Interviewer: What is the target, and where does the antibody sit?

Designer: It is holo-[acyl-carrier-protein] synthase from Verrucomicrobiae. The site is mostly helical, mixing aromatic and charged side chains. Every structure and outcome here is a computed prediction, untested by experiment.

Interviewer: The target sequence is: MIFGTGIDIIDVARIGRVHSRWGEKFLNKFLRPDEIKYCQQQADPSPSIAARFAGKEAVSKAFGTGIGEKLNWHDLEIVHHERGRPMVRLHGKAKVLLMELGGKSVHISLSHSDGQAAAMAVLEG

The starting antibody Fv is: VH: EVQLVESGGGLVQPGGSLRLSCAASGYTFTDDPINWVRQAPGKGLEWVGWINAGTGKTTYAADFKRRFTFSLDTSKSTAYLQMNSLRAEDTAVYYCAKAELDDRRFYSYIDVWGQGTLVTVSS VL: DIQMTQSPSSLSASVGDRVTITCSASQDIKNALNWYQQKPGKAPKVLIYFADRLGSGVPSRFSGSGSGTDFTLTISSLQPEDFATYYCQQSYSDLWTFGQGTKVEIK

Computed backbone of the complex, before any changes:
């Protein structure tokens, strides 16, 4: 059963400008260490960073909470399966929230084109 | 307590040069960009640009790119504004300011301003 | 560059009045709009960031609203300490710009 859905779109250039201005402070506000490492290994990290921003926003909308008291940026981790498919690993409050809602899993899809990154999320129960 | 203190203002002739200092305290200097903003007497605020205190990366507003240069001395937690080829229209109070990054949507704002230092360009 | 236009340029008001100041951007800046207050001879200080979030220690009589291109700063009941100049500023682009300012004076 689908308990919730979320979608988010963000300009990649905007993320690039914030990253240029703020550097590591920006990344540390919403990415976990392994996500930072992955993004910084890319020739241009901005698309990967923007996709993770959009992905975490979409997941938070699927939970119905947004990012805040019940669900923090670092409670979510975007990882890639060995076959390249993006997945969400839940930590801390996100695990608790999933269990409280009676959910089973969260699925994501990420895409970027023409300077935008988009993400959708489905909370399955 | 976060503080920014500008210094180095004064009277200078047209065509001259001047270097302003911005001494920072009360936070990790390399974490947050330093912005420079000026205000001509009786006029509004004008953004000059910013410098990332950790990387030295800069952006200047178009009107200032050729004549103004930002620099840092991280060992002194100090930012500098070098102004060259000064003109009468550069007469202003110059502020340095610490930006902060919103935790939710990651938009920026200025949360701490220095008291400003007056630069007067007159013959 | 993104132009920020404030209206009015100045206004006269009495203590207790509701005051509204508008700010228009030349393009969509989403919610990346800040408001600053500056009293004569003083540095500016942040009032509102992200269009509608109060800065630390800012009284609740100040509020912000709007998104996209049109933004409003409201003072619900003007106090003696609110006579100042107010600036909007966009942080959407890498090149920040301020509005020209709105001076609020005693009537």

Numbering is sequential along each chain. Antibody residues are marked heavy or light; the rest are the target's. What does heavy Y107M do?

Designer: The tyrosine, in CDR-H3, lies against R14 and hydrogen-bonds to it. Methionine is expected to reduce affinity. It only grazes R14, and heavy R105 loses its contacts with F53 and E57, so the ring may help position this loop. The starting design remains the template, the best so far.

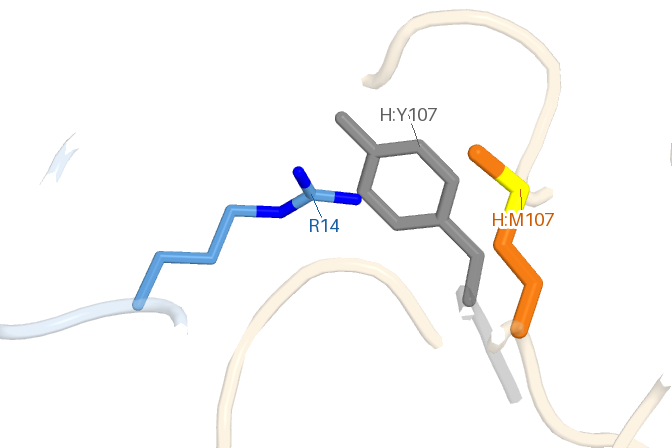
Heavy Y107M beside target R14, with the old side chain gray, the new one orange and the target blue. Throughout, dashed lines are the polar contacts of just the one model drawn; the text goes by what most predictions agree on, which may be fewer bonds.

Interviewer: And heavy D32Y, in CDR-H1?

Designer: The aspartate touches W22 and forms a salt bridge with K25. Predicted affinity is lower. Tyrosine touches both and hydrogen-bonds to K25, but that lysine loses its bridges to this position and heavy E100. It probably prefers acidic partners.

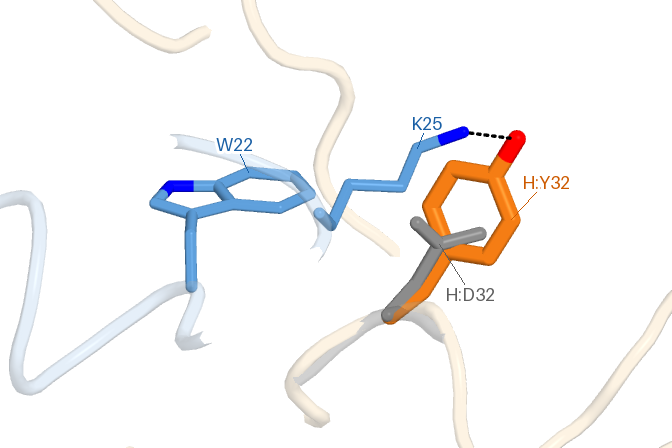
Heavy D32Y with target W22 and K25.

Interviewer: What about heavy D103L/S108K, both in CDR-H3?

Designer: The aspartate has a backbone hydrogen bond with W73, while the serine touches and hydrogen-bonds to W22. The pair is predicted to be severely damaging. No reliable pose emerges, so contacts cannot explain why or single out either change.

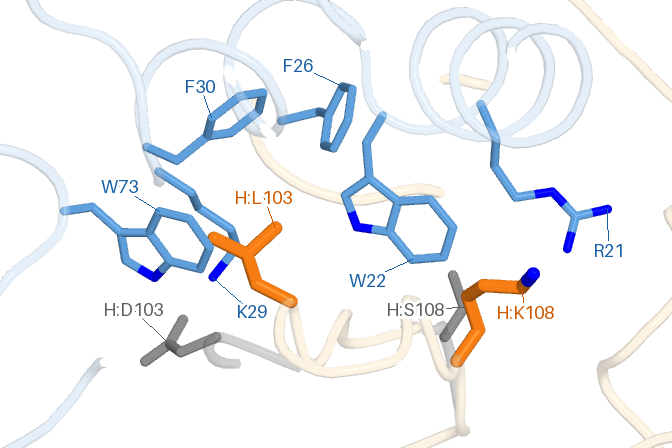
Heavy D103L/S108K with target W22, K29 and W73.

Interviewer: How does heavy F106I fare, in the same loop?

Designer: The phenylalanine nestles among F26, K29, F30, F53 and W73. Isoleucine is predicted to diminish binding. It keeps F26 and F53 and adds R14, while heavy L101 and R105 lose contacts too. It likely covers too little of the aromatic patch.

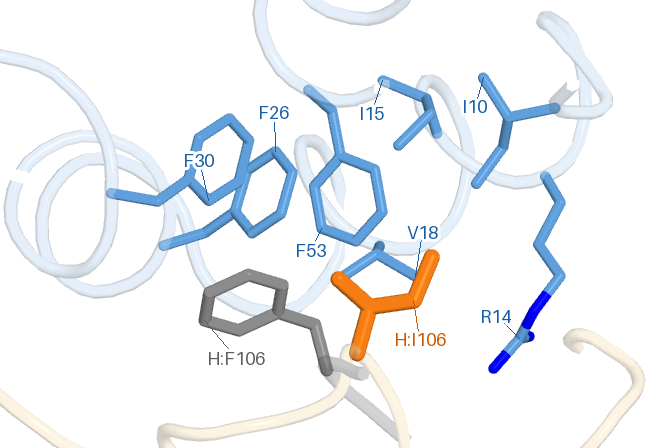
Heavy F106I with target R14, F26, F30 and F53.

Interviewer: And light S93K, in CDR-L3?

Designer: The serine has no lasting target contact. Lysine is predicted to be tolerated, without benefit, so the template stays. It sits near the similarly charged R17, perhaps offsetting a new backbone hydrogen bond between light Y92 and R17.

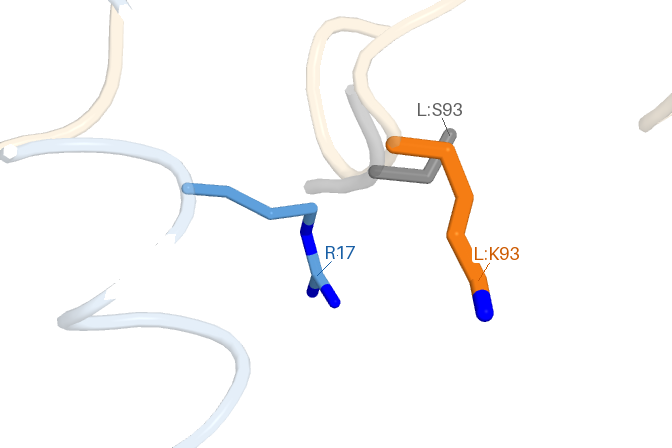
Light S93K beside target R17.

Interviewer: What happens with heavy F106L?

Designer: It replaces the same ring amid K29 and the four aromatics, and gives a poorer predicted binder. Leucine retains F26, F30 and F53 but misses K29 and W73, and heavy R105 loses R14 and F53. In this template, the patch seems to need phenylalanine's reach.

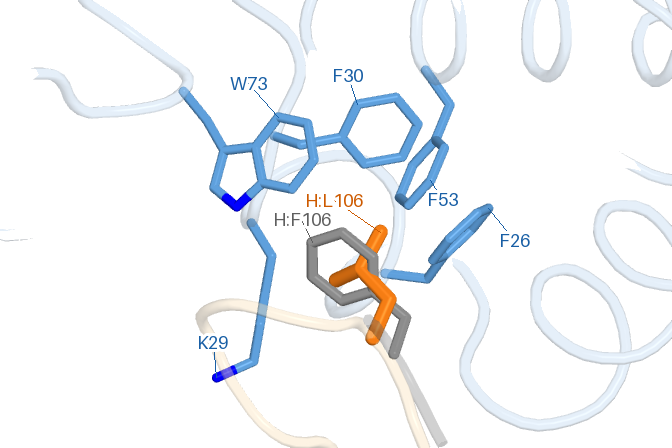
Heavy F106L with target F26, K29, F30, F53 and W73.

Interviewer: What about heavy D32E/R104Y?

Designer: The aspartate contacts W22 and K25; the arginine, in CDR-H3, forms a salt bridge with E57. Together the changes are expected to enhance affinity, and both enter the template. Glutamate keeps the K25 bridge, tyrosine rests on I67 and G68, and heavy W50 and K57 reach S20, although heavy L101 and R105 shed contacts. Added packing with the acid preserved may explain the gain, but neither change is tested alone.

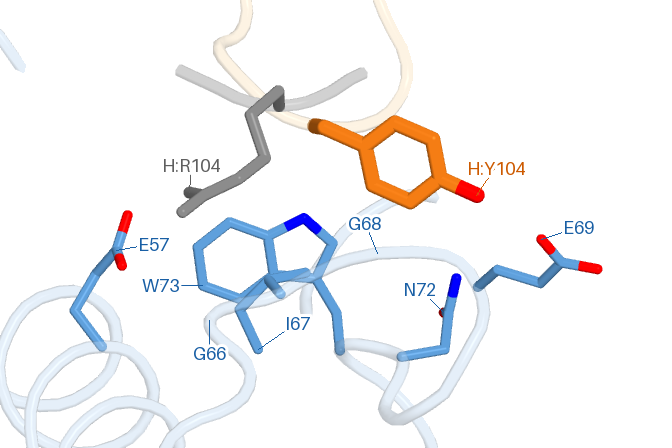
Heavy R104Y with target E57, I67 and G68.

Interviewer: And heavy D103L by itself?

Designer: The aspartate now has a salt bridge with K29 besides its backbone bond with W73. Predicted affinity is about the same, and the change is not kept. Leucine lies against F26, K29, F30 and W73, apparently trading polar contacts for nonpolar ones of similar worth.

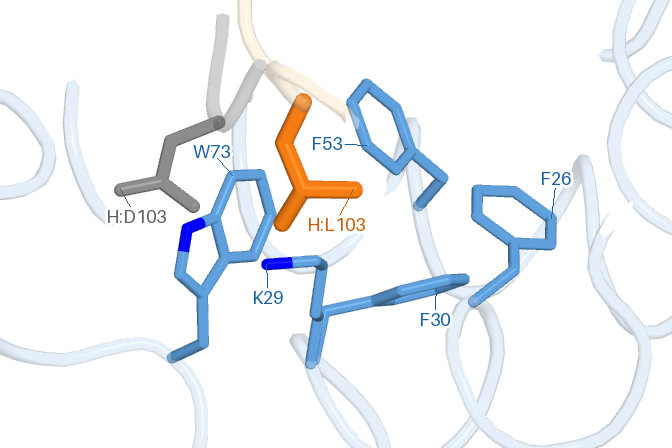
Heavy D103L with target F26, K29, F30 and W73, the old binder overlaid on the new pose.

Interviewer: What does heavy L101Y do?

Designer: This CDR-H3 leucine touches W22, F26 and K29, with a backbone hydrogen bond to K29. Predicted affinity is far lower with tyrosine. There is no dependable pose to inspect, though a bulky ring with a polar tip may fit badly here.

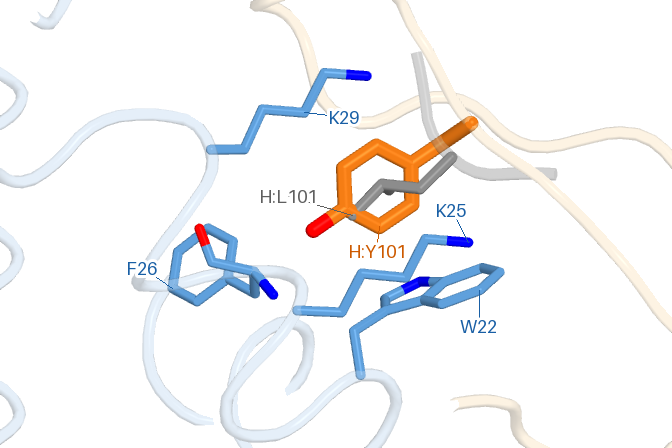
Heavy L101Y with target W22, K25, F26 and K29.

Interviewer: How about heavy F106Y/light Y92L?

Designer: The phenylalanine occupies the aromatic patch, and light Y92, in CDR-L3, leans on R14. The combination is expected to reduce affinity. Heavy Y106 leaves K29, F30 and W73 for I10, R14, I15 and V18, while light L92 keeps R14 and adds a backbone hydrogen bond. Partly vacating the patch may be the cost, though either change could contribute.

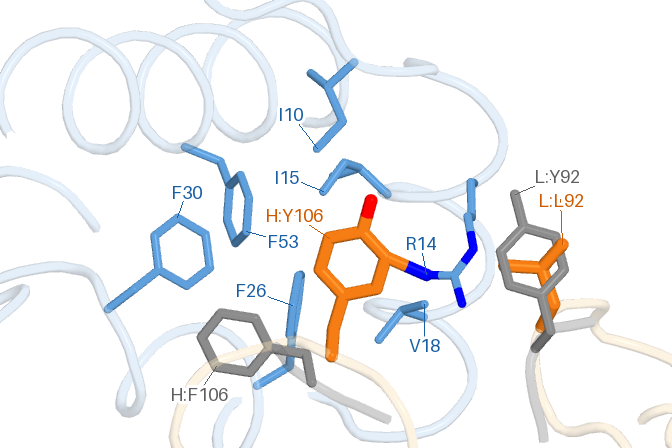
Heavy F106Y/light Y92L with target I10, R14, F26 and F53.

Interviewer: And heavy L101F/F106W?

Designer: The leucine meets W22, F26 and K29, beside the phenylalanine in its patch. Enlarging both is predicted to diminish binding. Heavy F101 adds K25 and heavy W106 exchanges W73 for V18, while heavy D103 loses its salt bridge and backbone bond. The combined bulk may displace the loop.

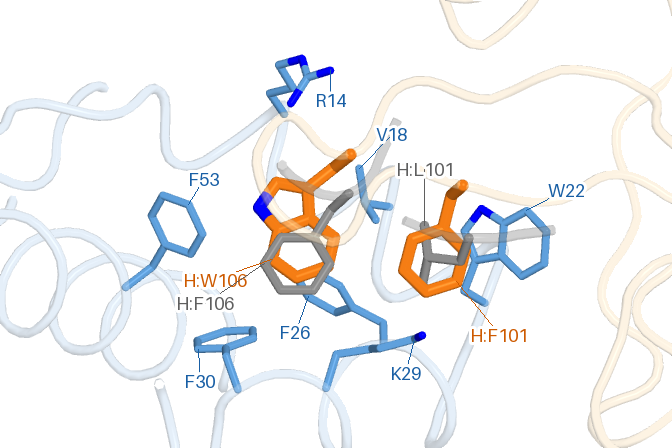
Heavy L101F/F106W with target V18, W22, F26, K29 and F53.

Interviewer: What comes of heavy R105P?

Designer: In the current template, this CDR-H3 arginine has no consistent target contact. Proline is predicted to boost binding and is carried forward. It settles against F26, K29, F30 and F53, while heavy Y104 moves from I67 and G68 to F53, and heavy F106 leaves F26. Its rigid, nonpolar ring probably reshapes the loop and takes over the patch.

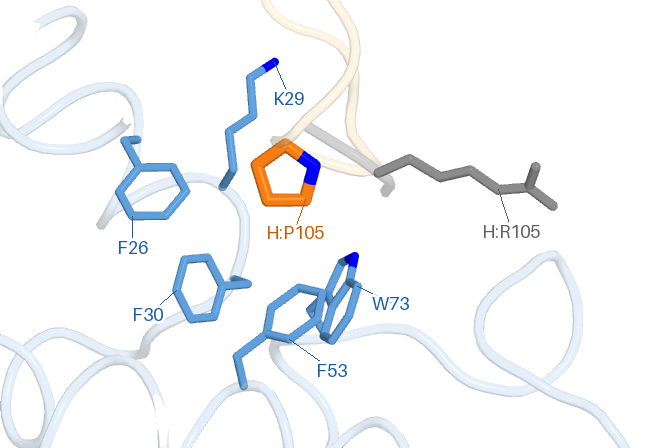
Heavy R105P with target F26, K29, F30 and F53, the old binder overlaid on the new pose.

Interviewer: And heavy F106L on this template?

Designer: The phenylalanine now touches I10, R14, I15, V18 and F53. Here leucine is predicted to be advantageous, and it joins the template. It contacts R14, F26 and F53, and heavy Y104 gains packing against E57. With proline covering the patch, a smaller neighbor plausibly fits better. The same change can have opposite effects as its surroundings shift.

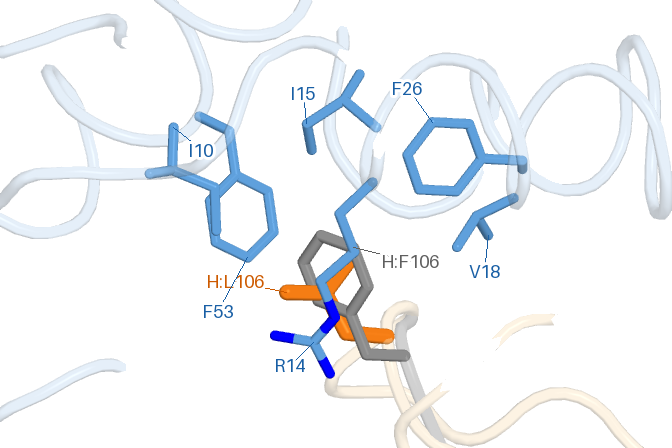
Heavy F106L with target R14, V18, F26 and F53.

Interviewer: What about heavy Y107H/light Y92H?

Designer: Heavy Y107 now only brushes R14, whereas light Y92 rests on it and makes a backbone hydrogen bond. Predicted affinity is essentially unchanged, so both tyrosines stay. Heavy H107 remains marginal and light H92 hydrogen-bonds to R14, probably a comparable arrangement.

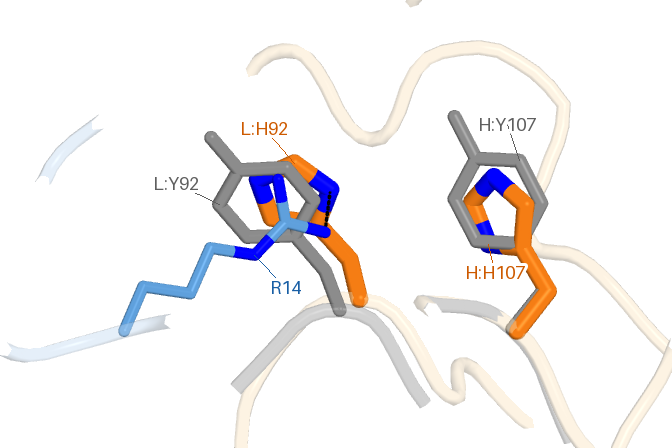
Heavy Y107H/light Y92H beside target R14.

Interviewer: And heavy Y104S?

Designer: The tyrosine lies against F53, E57 and W73 and hydrogen-bonds to E57. The serine variant is a poorer predicted binder. It holds no stable contact there, presumably because it is too short, and the template keeps tyrosine.

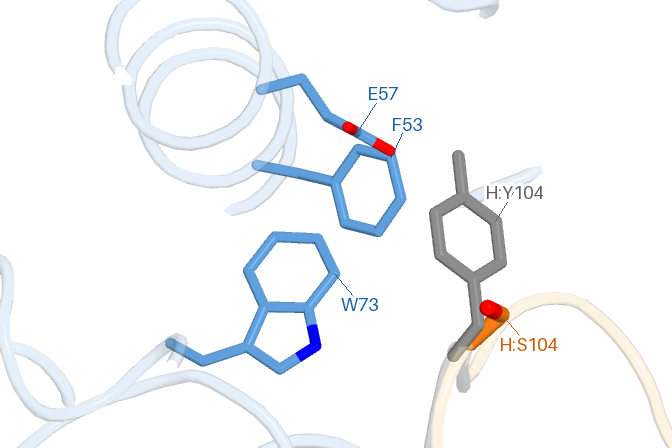
Heavy Y104S with target F53, E57 and W73.

Interviewer: Which design is best overall?

Designer: Heavy D32E/R104Y/R105P/F106L with the original light chain, a far better predicted binder than the start. Its sequence is: VH: EVQLVESGGGLVQPGGSLRLSCAASGYTFTDEPINWVRQAPGKGLEWVGWINAGTGKTTYAADFKRRFTFSLDTSKSTAYLQMNSLRAEDTAVYYCAKAELDDYPLYSYIDVWGQGTLVTVSS VL: DIQMTQSPSSLSASVGDRVTITCSASQDIKNALNWYQQKPGKAPKVLIYFADRLGSGVPSRFSGSGSGTDFTLTISSLQPEDFATYYCQQSYSDLWTFGQGTKVEIK

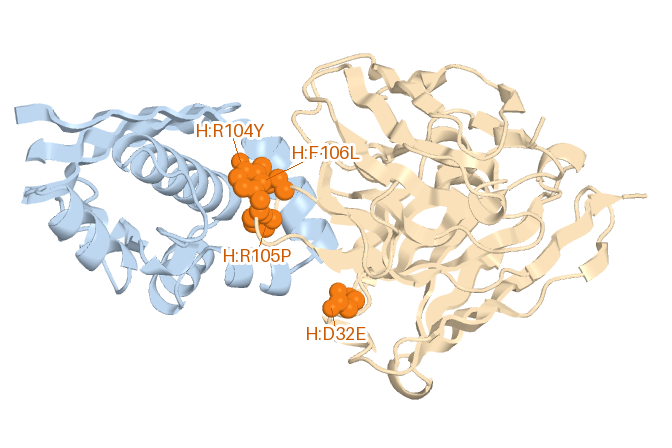
The final complex, with the target pale blue, the binder pale orange and the changed side chains as orange spheres.

Interviewer: What does this target want from a binder?

Designer: The predictions favor a closely fitted CDR-H3 across the aromatic surface: leucine at heavy 101 against W22 and F26, proline at heavy 105 among F26, F30, F53 and W73, and tyrosine at heavy 104 reaching E57. At heavy 106, they prefer phenylalanine before that proline is present and leucine afterward.

Around this core, they favor acids facing the target's basic residues: heavy E32 and E100 at K25, and light D94, which no trial varies, at R21. Heavy D103 pairs with K29, though leucine is tolerated there in the template tested. They argue against losing the acid at heavy 32, putting tyrosine at heavy 101, enlarging heavy 101 and 106 together, or shrinking heavy 104 to serine.